The target was desulfoferrodoxin: MTNKLDIFKCNVCGNIVEVVLSGGGELVCCNQPMELVVPKTSVESGEKHIPVLEENGDDKTVRVGSMPHPMEDEHYIQFIEVISKDQKWVKRKYLHPHEQPEMKFKCKCDKKFDAFAHCNLHGLWENKFEGENHNGQ

The starting antibody Fv, with heavy (HC) and light (LC) chains each numbered sequentially, was: VH: QVQLVQSGAEVKKPGASVKVSCKAFGYTLNNYFIHWVRQAPGQGLEWVGWISFKRGSTNYAQKFQGRVTMTRDTSISTAYMELSRLRSDDTAVYYCARTDNTNDQPLKYEYWGQGTMVTVSS VL: DIQMTQSPSSVSASVGDRVTIACRASQSIWNSLNWYQQRPGKAPQLLIYAADSLYSGVPSRFSGSGSGTDFTLTINSLQPEDFATYYCQQSDISPRTFGGGTKLEIK

Predicted starting complex, target first:
């Protein structure tokens, strides 16, 4: 039923949980099963939601999105999360209204990672950064 | 089931103030916003501002900045809007409307008060 | 501020007709668009949220469509209780703004 790093939500109270280690059971909140959150990737609607990556050597900046997302009390990005593809590490930055919708970190990453952003109104969005140089290098 | 009940109609002279209340009945969690929206006779809807019931923070439309104050009393589930230095073009029905804060839920005005008519005449 | 332009300002129709109301935002609001119905002397009531999601208890003859800047409310097979004023409203960013309204009158 659960997998490591799955995100679930309660549609009654709004609790959002992340599975740190899976026991395979069913998550319940407010007397009903929690809903598995499937990240969104739609290009048409994603210009303010899909995380984008800027790199300067080991310095990484994840921004939400190619146009800045609103950051007001009623409508803002609540967190940005980066997960290594081998799932050995997770970085999460919580954001508050009136902050920039970005996360900066240093990483000597030999491995790819994925980025996620959660909007309080429009849910969870992802960008799975992939690729190598054109010549397979 | 949530219901919003507003205070009764008011008749005021120019220069006075009015304070309209909006009491929530039913489900009583305090993590929501109360928006105030007004409608002059024969006109459309105009947003006045909101108050966060949990935090007490506010956001006012620029045209009301300096004349409107929104407050709430969490112990009686009641929000208030006070508008000062009234003028005749403030004559309108004033509605409160509520949005519930459940994450990953689009902002929408599910619950509306019945409206409070405020008449400003000399 | 995001301006919401609603058309037409009024429409006359008969019971059983299909009516379409348009709403345009001055900048992209993605799907952050709501539709409200207001009967004379009453508070507005939510019909459609997130552009195309039907609110609980609203008859299925109401539907919404659109994204970005252009949105439509459609009422199939008008009923006597549908003669009212309809407003679109953007919920993307403060200040929250409404369209000018569309008055639907019986022919």
């Amino acid at each position: 039923m659960t997998n490591k790093l799955d995100i679930f939500k309660c549609n009654v109270c709004g609790n959002i949980v992340e599975v740190v280690l899976s026991g395979g059971g069913e998550l319940v909140c407010c007397n009903q099963p929690m809903e598995l959150v499937v990240p969104k990737t739609s290009v048409e609607s994603g210009e303010k939601h899909i995380p984008v990556l800027e790199e300067n050597g080991d310095d990484k900046t994840v921004r939400v999105g190619s146009m800045p997302h609103p950051m007001e009390d009623e409508h803002y990005i609540q967190f940005i999360e980066v997960i290594s593809k081998d799932q050995k590490w997770v970085k999460r930055k919580y954001l508050h209204p009136h902050e920039q919708p970005e996360m900066k970190f240093k990483c000597k990453c030999d491995k790819k990672f994925d980025a996620f952003a959660h909007c309080n109104l429009h849910g969870l969005w992802e960008n799975k950064f992939e690729g190598e140089n054109h010549n397979g290098q | 089931q949530v219901q919003l009940v507003q205070s009764g109609a008011e008749v005021k002279k120019p220069g006075a103030s009015v304070k309209v209340s909006c009491k929530a009945f039913g489900y009583t969690l305090n993590n929501y916003f109360i928006h105030w929206v007004r409608q002059a006779p024969g006109q459309g809807l105009e947003w006045v501002g909101w108050i966060s019931f949990k935090r007490g923070s506010t956001n006012y439309a620029q045209k009301f900045q300096g004349r409107v104050t929104m407050t709430r009393d969490t112990s009686i589930s009641t929000a208030y809007m006070e508008l000062s230095r009234l003028r005749s073009d403030d004559t309108a029905v004033y509605y409160c409307a509520r949005t519930d804060n459940t994450n990953d839920q689009p902002l929408k005005y599910e619950y509306w008060g019945q409206g409070t008519m405020v008449t400003v005449s000399s | 501020d995001i301006q919401m332009t609603q058309s037409p300002s009024s429409v006359s129709a008969s019971v059983g007709d299909r009516v379409t109301i348009a709403c345009r935002a001055s900048q992209s609001i993605w799907n952050s668009l709501n539709w409200y119905q207001q009967r004379p002397g009453k508070a507005p009531q939510l019909l459609i949220y997130a552009a195309d999601s039907l609110y609980s208890g609203v008859p299925s003859r109401f539907s919404g469509s659109g994204s970005g800047t252009d949105f439509t409310l459609t009422i199939n097979s008008l009923q006597p209780e549908d003669f009212a004023t309809y407003y679109c409203q953007q919920s993307d960013i403060s200040p929250r703004t409404f369209g000018g309204g569309t008055k639907l009158e019986i022919k």

Every structure and outcome here was predicted, and none was measured.

## Mutant 1: HC Q105→M, LC W30→T

This pair ranked worse than the starting design, which remained the current lead. LC W30 had rested against target H122 and W125, whereas HC Q105 had only grazed the target. Losing the aromatic ring was a plausible cause, but the mutant had no reliable pose and neither mutation was tested alone.

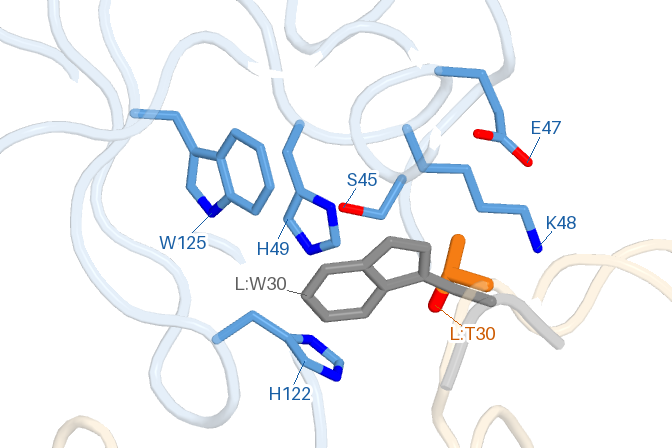
LC W30→T, with the old side chain gray, the new one orange, and target residues including H122 and W125 blue. Throughout, dashed lines are the polar contacts of just the one model drawn; some don't hold up in repeat predictions, and the text doesn't count them.

## Mutant 2: LC R96→S

LC R96→S ranked far worse. The arginine had formed salt bridges with target E72 and E74, which a short, neutral serine could not replace. The mutant could not be placed with confidence, suggesting that this charge pairing anchored the complex.

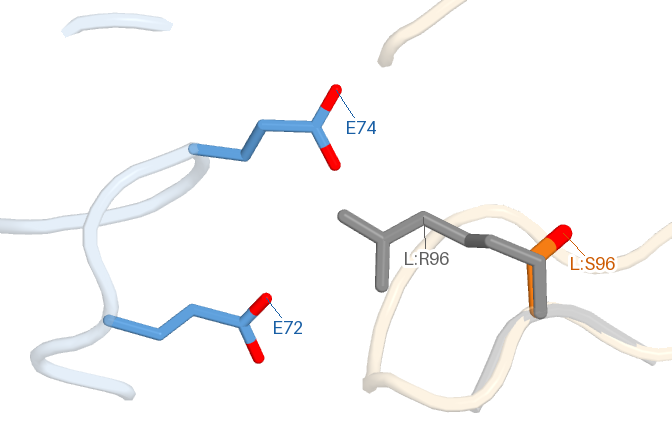
LC R96→S, overlaid on the earlier pose, beside target E72 and E74.

## Mutant 3: HC T99→R

With HC T99→R, the design ranked better and became the current lead. Threonine had scarcely reached target E74; the longer, positive arginine formed a salt bridge with it. That gain apparently outweighed losing the HC S57 hydrogen bond to target D73 and the LC R96 bridge to target E72.

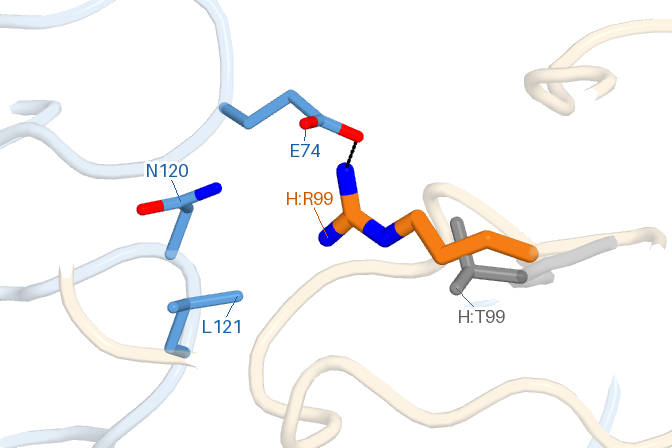
HC T99→R with target E74, N120 and L121.

## Mutant 4: HC D104→N

HC D104→N ranked worse than the new lead. The amide preserved the hydrogen bonds to the backbone of target N120 and G123, but lost the salt bridge to K9 and the packing against G123. Since the two side chains are similar in size, charge probably made the difference.

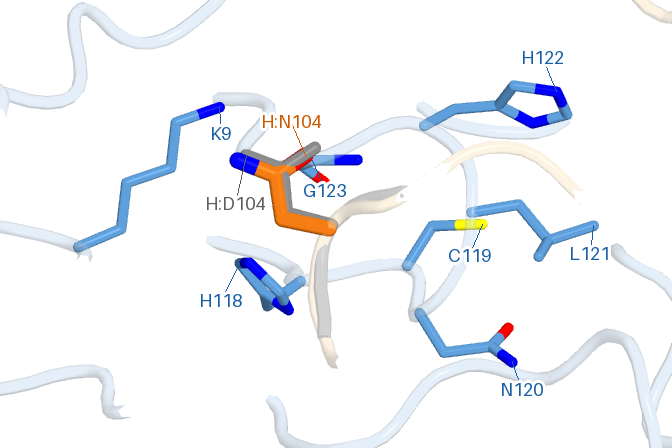
HC D104→N near target K9, N120 and G123.

## Mutant 5: HC Q105→K

The ranking was essentially unchanged by HC Q105→K, so glutamine stayed. Lysine kept the main-chain hydrogen bond with target N120 and added a bond to the backbone of N11. An extra hydrogen bond may gain little when it costs a flexible side chain its freedom and surrounding water.

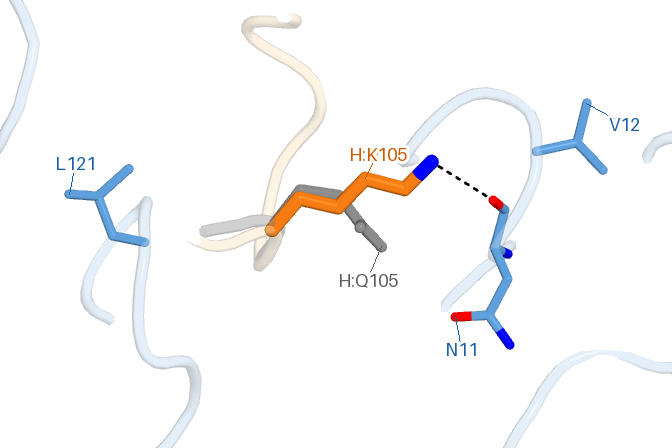
HC Q105→K with target N11, V12 and L121.

## Mutant 6: HC W50→Y, LC R96→S

Together, these mutations ranked far worse. HC W50 had lain against target D73 and E74 and hydrogen-bonded to E74, which LC R96 had also engaged. No dependable pose emerged. Because LC R96→S alone had already been very damaging, the tyrosine's effect could not be judged.

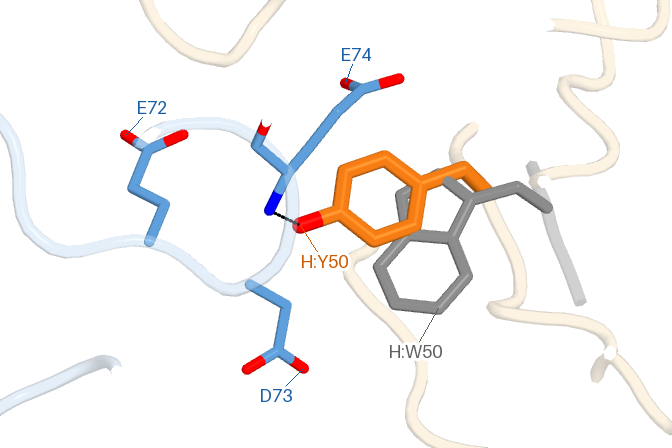
HC W50→Y beside target E72, D73 and E74.

## Mutant 7: LC D92→Y

LC D92→Y also ranked far worse than the current lead. Aspartate had hydrogen-bonded to target H75 through both backbone and side chain. A bulky, neutral ring may have fitted poorly near target H75 and K48, although the mutant's pose was too uncertain to confirm this.

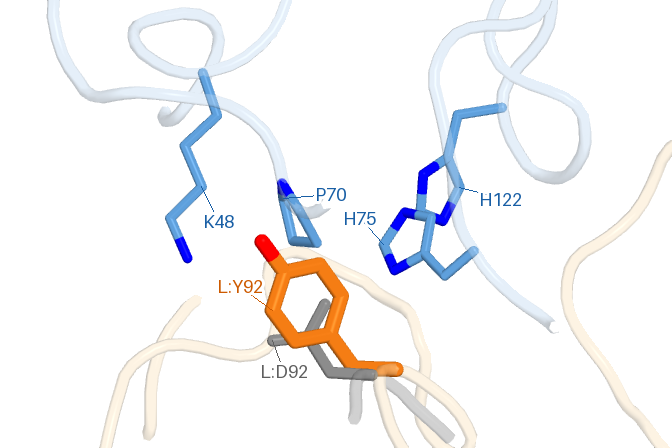
LC D92→Y, overlaid on the earlier pose, near target K48, P70 and H75.

## Mutant 8: LC W30→F, LC D92→E

This double mutant ranked better, and both mutations were carried forward. Phenylalanine preserved the packing against target S45, H49, H122 and W125. Glutamate, one carbon longer than aspartate, traded the side-chain bond to target H75 for a salt bridge with K48 while keeping the backbone bond. Elsewhere, LC N31 gained a hydrogen bond to target H122, and LC R96 regained its bridge to target E72. Better charge pairing may have helped, but neither mutation could be credited separately.

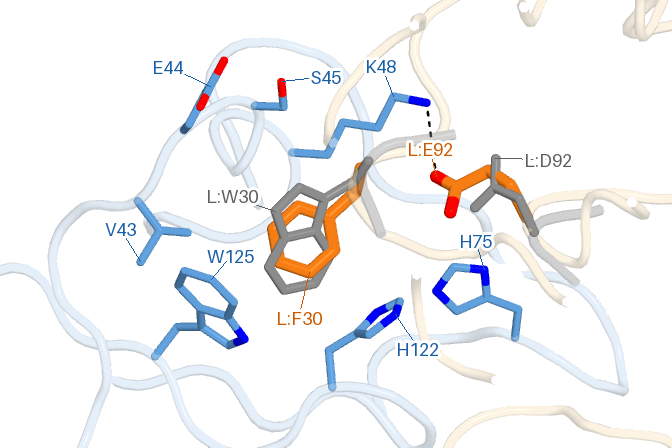
LC W30→F and LC D92→E with target S45, K48, H75, H122 and W125.

## Mutant 9: HC F33→R, LC N31→Q

The combination ranked far worse. HC F33 had packed against target E74; arginine added a salt bridge there, plus packing and a hydrogen bond with D73. LC Q31, however, lost the bond to target H122. Either that loss or crowding of positive charge around target E74 might have been responsible.

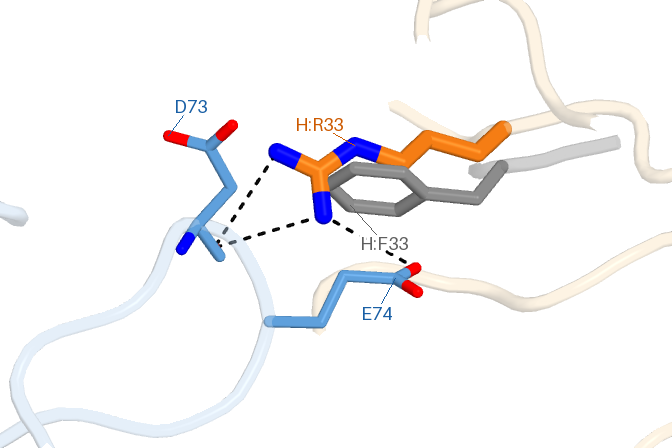
HC F33→R beside target D73 and E74.

## Mutant 10: HC L107→I

HC L107→I produced a design that ranked worse. Both isomers packed against target E74 and L121, but the hydrogen bond from LC S32 to target H122 disappeared. Isoleucine branches closer to the backbone and may have shifted the neighbouring fit.

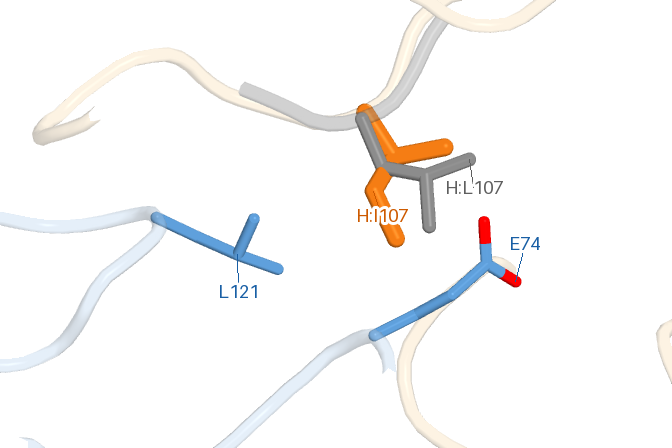
HC L107→I with target E74 and L121.

## Mutant 11: HC D104→N

Repeated on the current lead, HC D104→N again ranked worse. Asparagine made a backbone hydrogen bond to target K9 and packed against H118, but the K9 salt bridge and the bonds to N120 and G123 were gone. Losing that bridge in both backgrounds strengthened the case for a negative charge here.

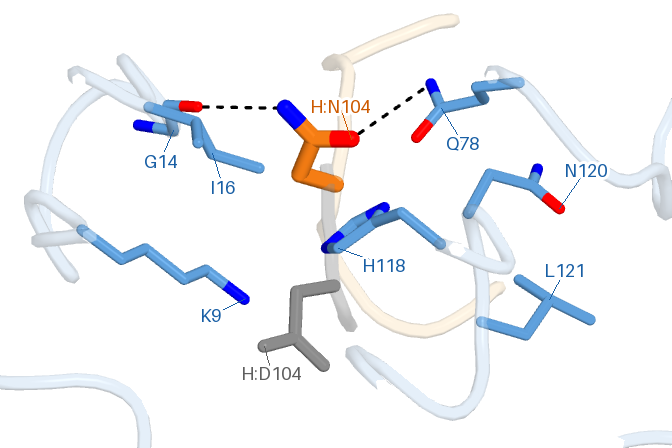
HC D104→N near target K9, H118 and N120.

## Mutant 12: LC F30→D

The design carrying LC F30→D ranked far worse. Phenylalanine had covered target S45, H49, H122 and W125, while aspartate merely brushed K48. This largely aromatic patch seemed to favor a ring over a small polar group, consistent with the earlier mutant containing threonine here.

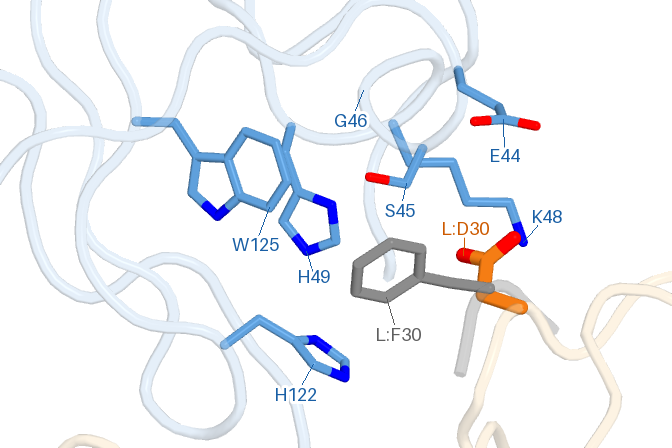
LC F30→D with target S45, K48, H49, H122 and W125.

## Mutant 13: HC T102→E, HC Q105→L

These two mutations ranked far worse as a pair. HC T102 had lightly touched target V12, C13, G14 and N120, whereas glutamate grazed only N120. HC L105 retained the main-chain bond to target N120. Such small contact changes did not explain so large a drop.

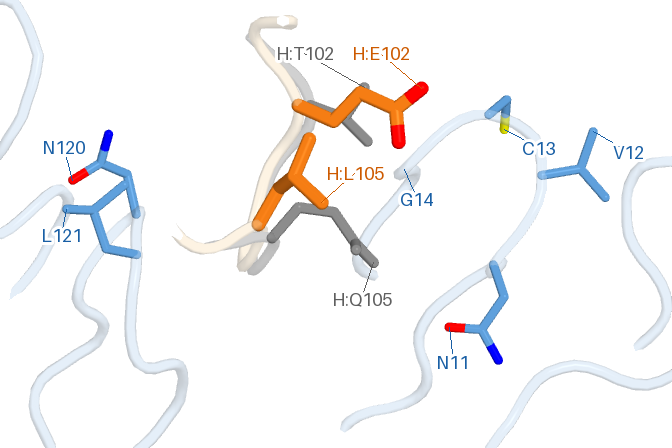
HC T102→E and HC Q105→L near target V12, C13, G14 and N120.

## Mutant 14: HC T102→I

HC T102→I ranked better and entered the current lead. Its contacts remained glancing, but now extended to target C10 and N11. A larger nonpolar side chain may have suited this cysteine-bearing stretch, though no firm new contact accounted for the gain.

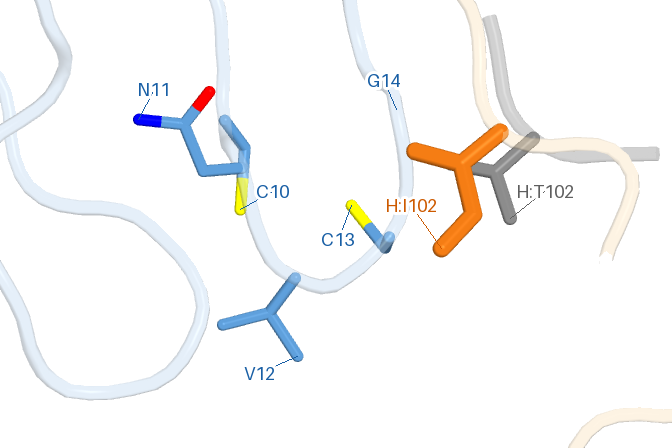
HC T102→I beside target C10 through G14.

## Mutant 15: HC N103→Y

With HC N103→Y, the design ranked far worse, and asparagine was retained. It had hydrogen-bonded to target Q78 and the G14 backbone while packing against G14 and I16. Tyrosine lay against target C13 and G14 and made neither bond. HC W50 also lost its hold on target E74. Despite some new contacts elsewhere, the large ring probably disrupted a close polar fit.

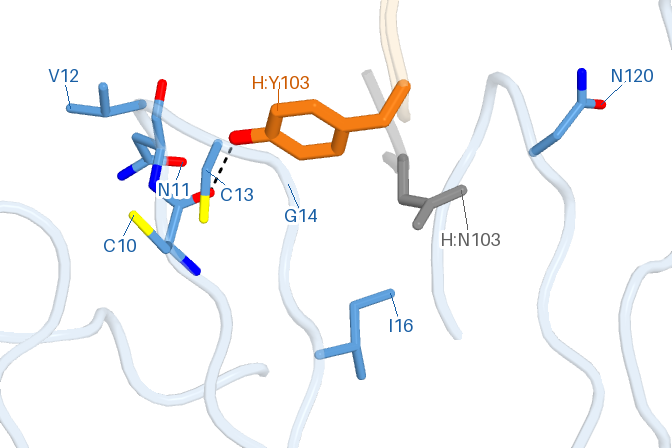
HC N103→Y near target C13, G14 and I16.

## The final design and the target's preferences

The best design was mutant 14, which combined HC T99→R, HC T102→I, LC W30→F and LC D92→E. It ranked far better than the start and had a confidently predicted interface.

Its sequence was: VH: QVQLVQSGAEVKKPGASVKVSCKAFGYTLNNYFIHWVRQAPGQGLEWVGWISFKRGSTNYAQKFQGRVTMTRDTSISTAYMELSRLRSDDTAVYYCARRDNINDQPLKYEYWGQGTMVTVSS VL: DIQMTQSPSSVSASVGDRVTIACRASQSIFNSLNWYQQRPGKAPQLLIYAADSLYSGVPSRFSGSGSGTDFTLTINSLQPEDFATYYCQQSEISPRTFGGGTKLEIK

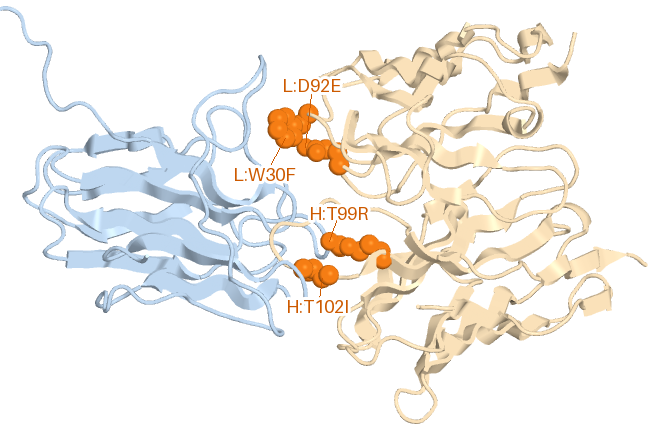
The final complex, with the target pale blue, the binder pale orange, and side chains differing from the start as orange spheres.

The predictions favored matched charges: arginines at HC 99 and LC 96 facing the target's acidic E72–E74 loop, and acids at HC 104 and LC 92 facing target K9 and K48. HC F33, H35 and W50 supplied further contacts around target E74.

They also favored an aromatic ring at LC 30 against target H49, H122 and W125, a small amide at HC 103 for target G14 and Q78, leucine at HC 107 and isoleucine at HC 102. LC N31 and S32 provided hydrogen bonds to target H122.

For predicted binding, the changes to avoid were neutralizing LC R96 or HC D104, removing the ring at LC 30, and placing a bulky tyrosine at LC 92 or HC 103.